# Designing a minibinder against a VOC family protein

The target is a VOC family protein from Xanthomonadaceae.

Target sequence: MPTNACRLRQVAAPDCAQKQQGRIRPSSEATRLTQQPTPLFDRIDTFILRVADCEAAVAWYAAALGLQASFTDPDERLAVLPLAHGTSLTLWQRKAGEPAPGRDASGPFPIFATPDAAASREELQRRGVRVGDLVESAGVRFFDFRDLDGNRLEACQILED

Starting binder: MSWFARIRARISNASSSEELEELLRELKQELRVFKRILFHNGGSNPKTARRLRNAIKELREMIKEIEEKLAQ

Predicted complex (target, then binder):
Amino acid sequence: MPTNACRLRQVAAPDCAQKQQGRIRPSSEATRLTQQPTPLFDRIDTFILRVADCEAAVAWYAAALGLQASFTDPDERLAVLPLAHGTSLTLWQRKAGEPAPGRDASGPFPIFATPDAAASREELQRRGVRVGDLVESAGVRFFDFRDLDGNRLEACQILED
Amino acid sequence: MSWFARIRARISNASSSEELEELLRELKQELRVFKRILFHNGGSNPKTARRLRNAIKELREMIKEIEEKLAQ
């Protein structure tokens, strides 16, 4: 299994394989826990990325990723960038004195799905984006890159077995 | 063309109920996002709040249009 989250999307059987259970007479608490496997939430509506300059970040995401803002605001300095199949990104300018995230902080980051990681990587390079090495491991192919502000992003392809 | 104008064109040009249902899901998701941003900012930026309320109104109008088309 690769170490990134794309690989975990392909660790396929976790939810499906739970159908294979023995019939046991559980206690009332065990019955409740077994009978509550459904996810409480079914999607992330938006992912907030802190940026140094909202207008510059909007331009960067348009040029690099082809994203169009559905809403921009010059006073709060934020923009909403919808993705085609759910989840939007929200670019939100940092306030004066707000620290940028540390480079080696292990905070959350978005991973974009791509049908062809090598082609996506080459296209980002052509668009002037610095990209990390293409890594292939355990059924996934992925690379990282940074936005204008140094926020970590990844693109991941799930390979057919 | 603005994002809203592109969405209106997609509503007008939709050729199936499946396309309309996908548009409806997209717009409802954006509506939730705009409402969340409005909540986080409250009244601290009144011009921002007004722009968000106007965008929310526009989203609601487009959602209603899609729902009416699907009900036919």

Every structure and outcome here comes from computation, and no affinity has been measured.

## Helix 2 and its flanks

Step 1. What do F4->K and T48->N do? Binder F4 grazes target S70, while T48, in helix 3, hydrogen-bonds to target D73 and lies against E76.

Result: The pair is predicted to be very harmful, leaving no reliable binding pose. Disturbing the D73 bond may matter, but either substitution could be responsible.

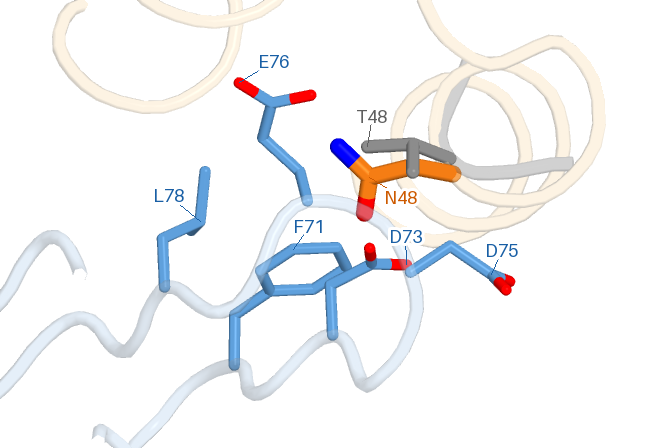
T48->N overlaid on the earlier pose near D73 and E76, with the old side chain gray, the new orange and target residues blue. Only one of the repeated predictions is pictured each time, with dashes for its possible hydrogen bonds; the discussion ignores those that don't recur across predictions.

Step 2. Binder G42, late in helix 2, has no lasting target contact. Does G42->A matter?

Result: It is predicted to be severely harmful, and the pose becomes uncertain. Contacts do not explain this; the end of the helix may need glycine's flexibility or small size.

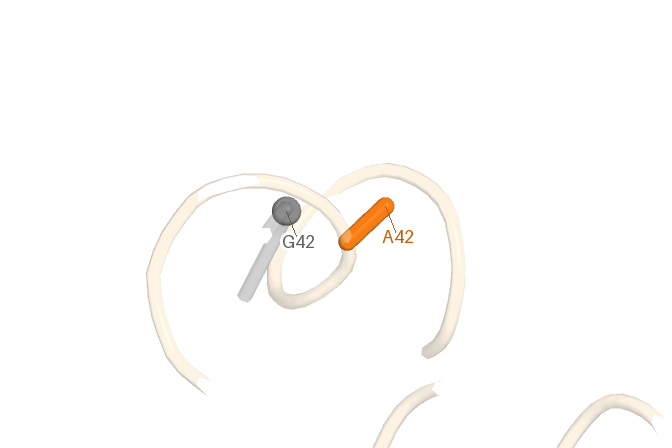
G42->A, with no target residue near enough to draw.

Step 3. What about E26->M with R36->I in helix 2? E26 brushes target A84, and R36 touches nothing consistently.

Result: Together they are predicted to be helpful, giving a new best design so far. I36 packs against target D45, while M26 finds no regular partner. The added nonpolar packing may contribute, though neither substitution is tested alone.

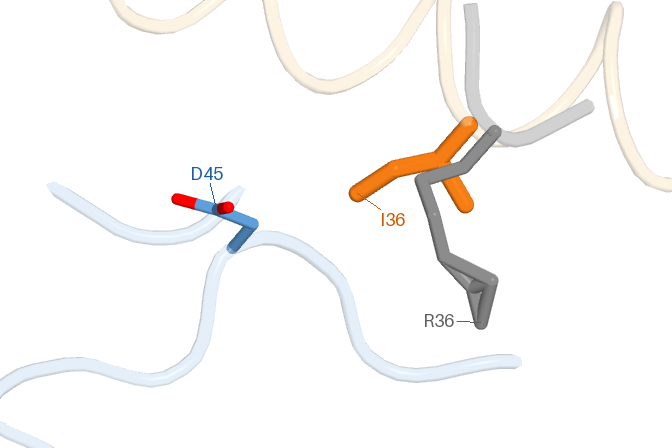
R36->I beside target D45.

Step 4. Binder E22 only skims target H85. What happens when E22->Q removes its charge?

Result: The substitution is predicted to be harmless but brings no real gain, and is not kept. Q22 skims H85 too, suggesting that charge matters little at this edge.

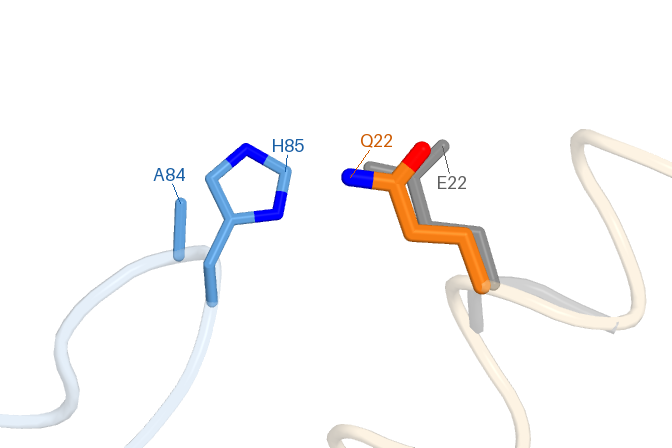
E22->Q near target A84 and H85.

## Polar contacts along the target's strands

Step 5. Can the binder take Q29->M and E30->A? Q29 hydrogen-bonds to the backbone of target D45 and touches G86; E30 bonds to target S70 and rests on P82.

Result: This is predicted to be strongly harmful, with no dependable pose. Neither new side chain can replace those hydrogen bonds, a likely cost.

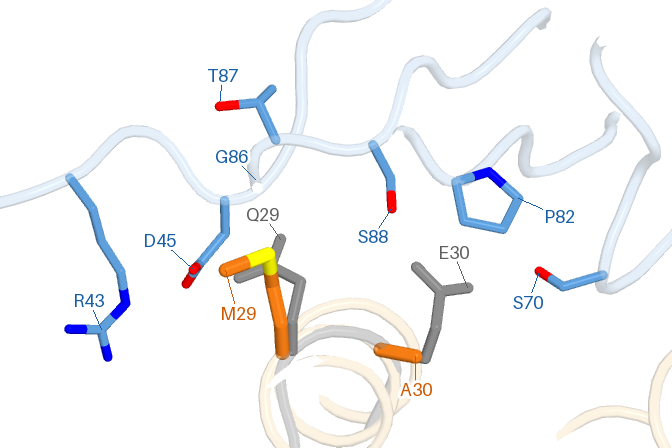
Q29->M and E30->A overlaid on the earlier pose near target D45, S70, P82 and G86.

Step 6. How do S2->E, F4->M, E30->L and N45->Q fare? E30 holds target S70 and P82. The others make glancing contacts: S2 with target Q68, F4 with S70, and binder N45 with D75 and E76.

Result: The set is predicted to be very harmful, and docking becomes unreliable. Leucine cannot bond to S70, though the other substitutions may share the blame.

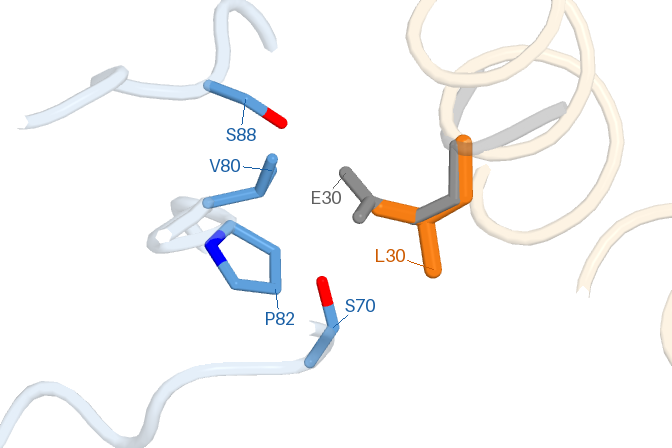
E30->L overlaid on the earlier pose near target S70 and P82.

Step 7. What follows from R8->A and F34->H? Binder R8 has no persistent target contact, whereas F34 packs against target S70, F71 and V80.

Result: The prediction is that they are markedly harmful. A8 stays clear of the target, H34 retains only F71, and binder A55 loses F71. A smaller, more polar ring probably covers this largely hydrophobic patch poorly.

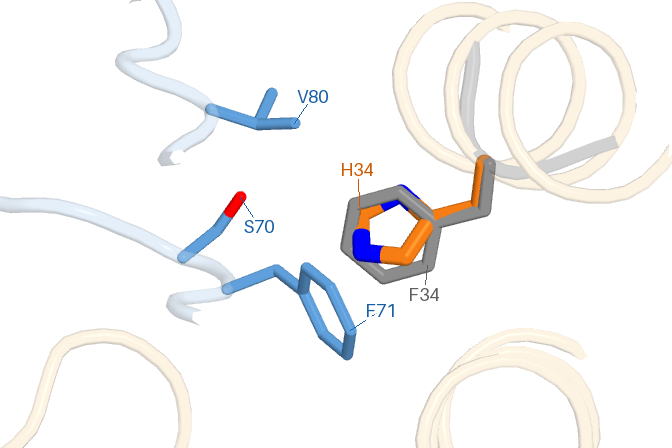
F34->H beside target S70, F71 and V80.

Step 8. What of F4->Y, R32->Q, I37->V and L52->M? F4 grazes target S70, and R32 forms a salt bridge with target D45 beside the like-charged R43. I37 packs against target L78 and W92, and L52 against F71.

Result: The combination is predicted to be highly harmful, yielding no trustworthy pose. Losing the salt bridge and shrinking I37 are both plausible causes.

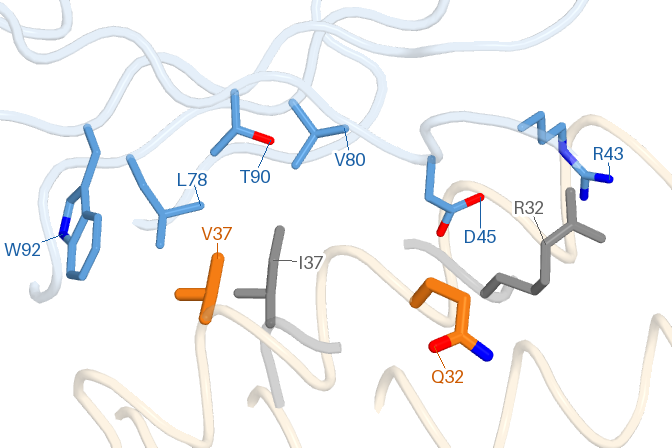
I37->V and R32->Q near target R43, D45, L78 and W92.

Step 9. How does the binder respond to R6->K, E22->Q, E30->Q and N45->Y? R6 hydrogen-bonds to target Q68 and E30 to S70. E22 skims target H85, and N45 brushes D75 and E76.

Result: These are predicted to be helpful, and all enter the best design so far. K6 keeps the Q68 bond, Q22 still skims H85, Q30 bonds to both S70 and S88, and Y45 packs against D75 and E76. The extra bond and tyrosine's broad ring may both contribute.

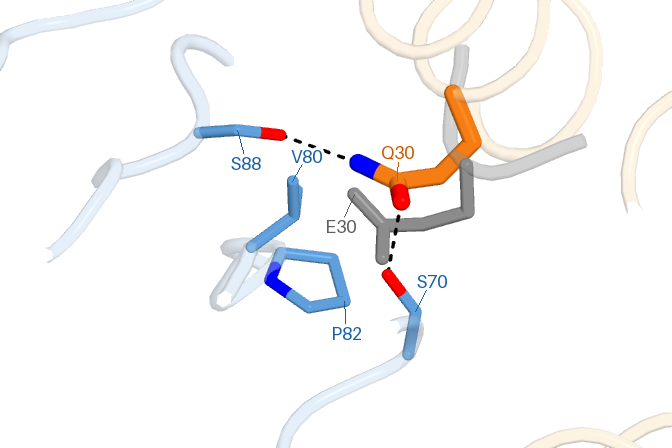
E30->Q beside target S70, P82 and S88.

## Around F71 and the acidic loop

Step 10. What do R32->H and R51->Q bring? R32 pairs with target D45. R51, in helix 3, forms salt bridges with target D73 and D75 and lies against F71 and P74.

Result: They are predicted to be severely harmful, and no clear pose emerges. Both remove a positive charge facing aspartate, which probably costs attraction.

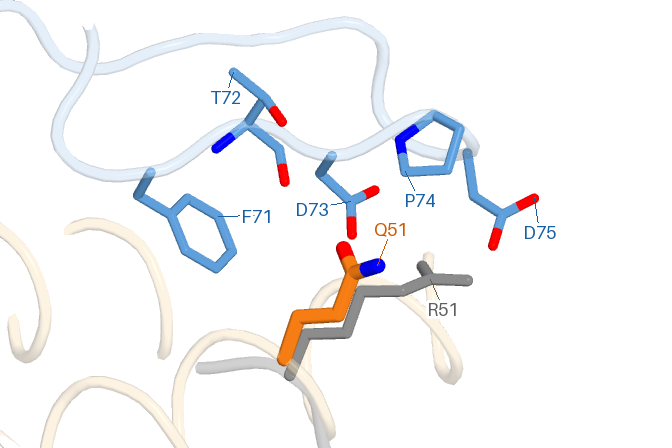
R51->Q overlaid on the earlier pose near target F71, D73 and D75.

Step 11. What about K6->R, F34->W, S44->A and R51->N? K6 hydrogen-bonds to target Q68 and S44 to E76; F34 covers target S70, F71 and V80, and R51 pairs with D73 and D75.

Result: Again the substitutions are predicted to be very harmful, with the pose in doubt. Lost polar contacts or crowding by tryptophan could explain it.

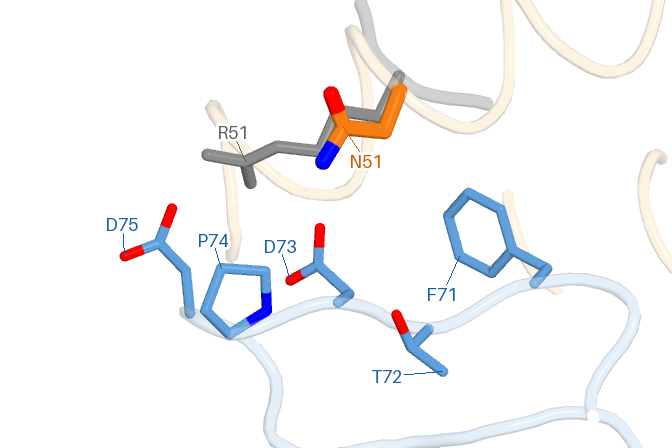
R51->N overlaid on the earlier pose near target F71, D73 and D75.

Step 12. Binder G42 still lacks a lasting target contact. How does G42->A fare in the present sequence?

Result: It is predicted to be strongly harmful here too, with no settled pose. The repeat suggests a constraint within the binder's own fold.

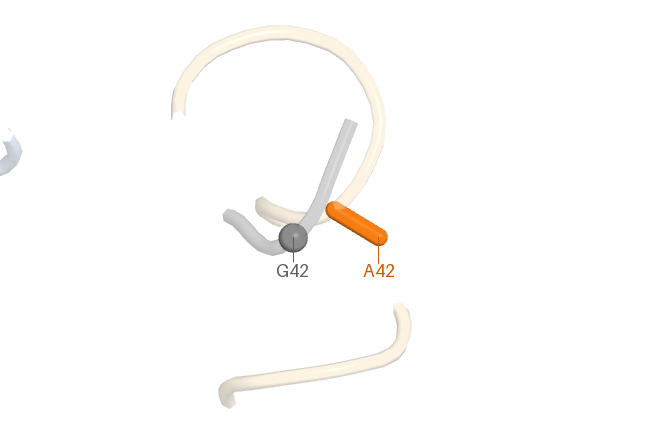
G42->A overlaid on the earlier pose, with no target residue close enough to show.

Step 13. What does R51->T do alone, where arginine meets target F71, P74, D73 and D75?

Result: By itself it is predicted to be highly harmful, leaving no reliable pose. Short, neutral threonine presumably offers neither the reach nor the charge this acidic loop favors, a lack shared by glutamine and asparagine.

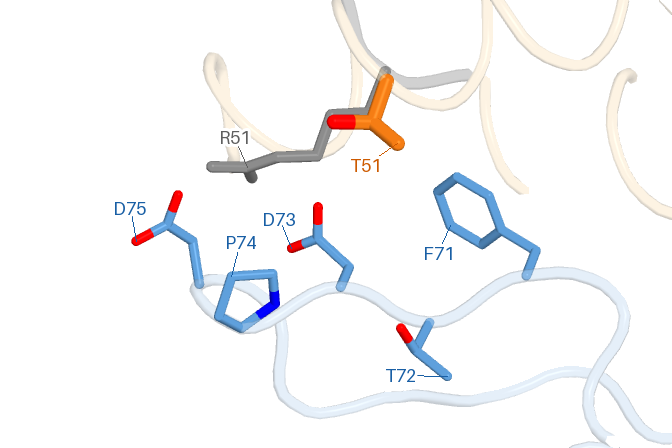
R51->T overlaid on the earlier pose near target F71, D73, P74 and D75.

Step 14. What comes of K6->E, I37->D, F39->E and L52->F? K6 bonds to target Q68, I37 packs against L78 and L52 against F71, while F39 has no regular target contact.

Result: The group is predicted to be very harmful, and its placement is uncertain. Aspartate against nonpolar L78 is one suspect, as is adding negative charge near an acidic surface.

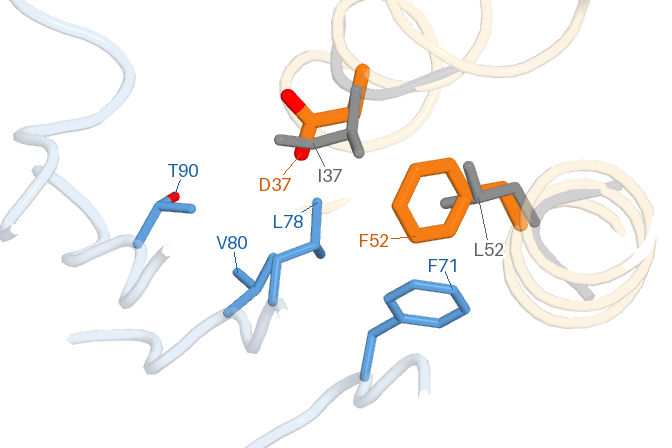
I37->D and L52->F overlaid on the earlier pose near target F71, L78 and V80.

## Helix 2 from G86 to L78

Step 15. Binder Q29 now just rests against target G86. What does shortening it with Q29->N do?

Result: This substitution is predicted to be helpful and joins the best design so far. N29 hydrogen-bonds to target S88 and the backbones of D45 and G86, and packs against T87. Binder M26 gains target P82, although I36 loses D45 and A55 loses F71. The shorter amide seems better placed for these polar partners.

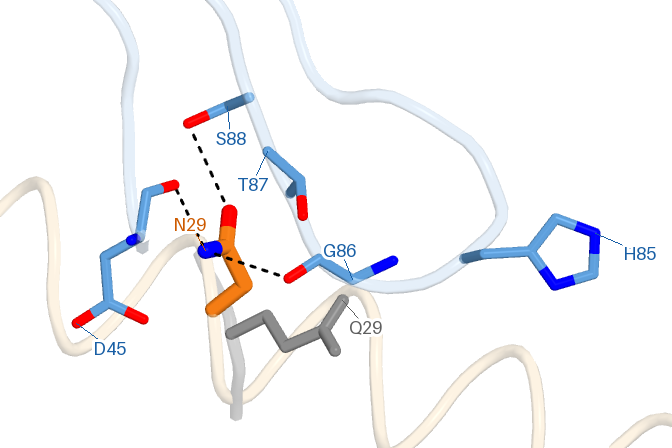
Q29->N among target D45, G86, T87 and S88.

Step 16. What happens with I37->V and Y45->N? I37 touches target L78, and Y45 lies against target D75 and E76.

Result: The pair is predicted to be markedly harmful. V37 keeps L78, and N45 bonds to E76 but gives up D75. Binder N29 also loses its bonds to the target backbone, so the smaller side chains may let the helix shift.

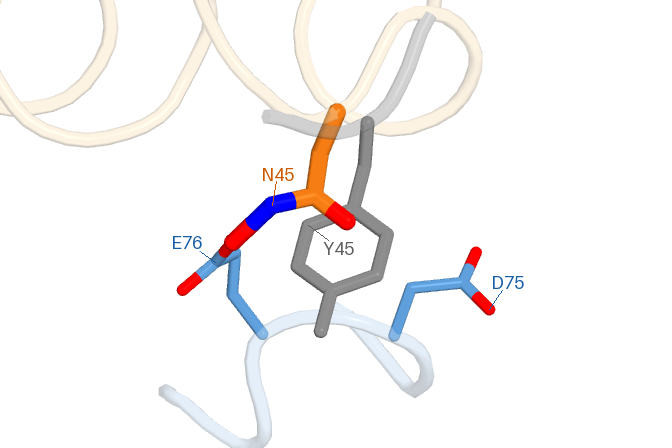
Y45->N beside target D75 and E76.

Step 17. How about F4->I, Q22->L, N29->F and V33->A? F4 grazes target S70, and Q22 skims A84 and H85. N29 bonds to target D45, G86 and S88, while V33 packs against D45, T46 and V80.

Result: They are predicted to be severely harmful, without a credible pose. Phenylalanine cannot make N29's bonds, and alanine may leave a gap.

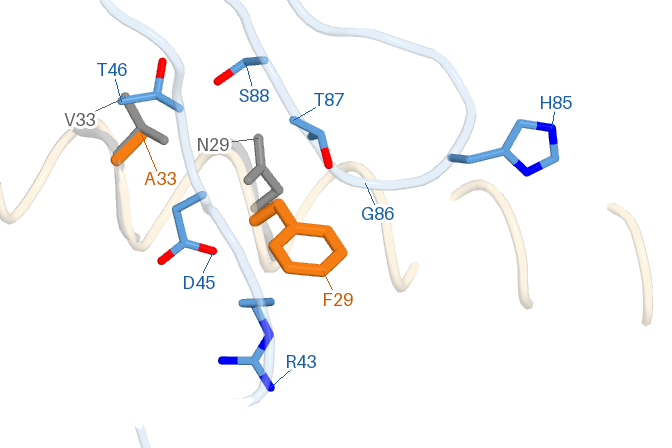
N29->F and V33->A overlaid on the earlier pose near target D45, T46, G86 and S88.

Step 18. What do I37->V and G42->A do together? I37 packs against target L78, and G42 has no steady partner on the target.

Result: This is predicted to be strongly harmful, with no convincing pose. G42->A could account for it, given steps 2 and 12, so valine's share is unclear.

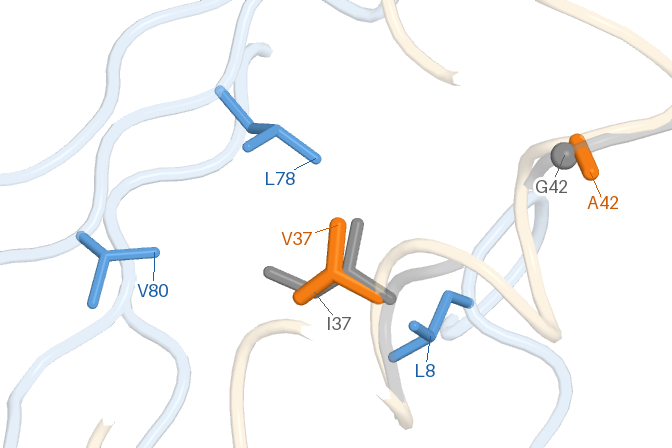
I37->V and G42->A overlaid on the earlier pose near target L78 and V80.

## What the target wants

The best design overall comes from step 15 and is predicted to be far better than the start. It carries R6->K, E22->Q, E26->M, Q29->N, E30->Q, R36->I and N45->Y.

Final binder: MSWFAKIRARISNASSSEELEQLLRMLKNQLRVFKIILFHNGGSYPKTARRLRNAIKELREMIKEIEEKLAQ

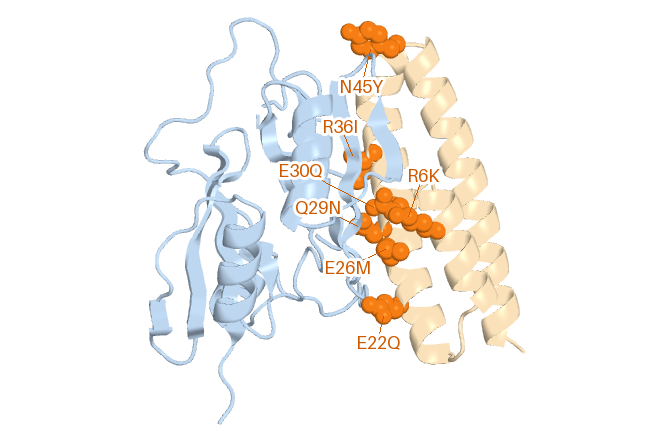
The final complex, target pale blue and binder pale orange, with side chains that differ from the start as orange spheres.

The predictions favor a nonpolar center, with binder V33, F34, I37 and L52 covering target V80, L78 and F71. Beside it, they favor a short amide at binder position 29 for target D45, G86 and S88, and a hydrogen-bonding side chain such as glutamine at 30 for S70. Binder W3 and K6 hold target Q68.

The target's acidic loop is best met by binder R51 at D73 and D75, supported by T48 and Y45, while R32 pairs with target D45. Evidence from single substitutions is clearest for N29, R51 and G42; other preferences rest on combined changes or modelled contacts.

The predictions argue against removing R51's charge, making positions 29 and 30 nonpolar, putting polar residues in the center, or replacing G42 with alanine, even though that glycine has no lasting contact with the target.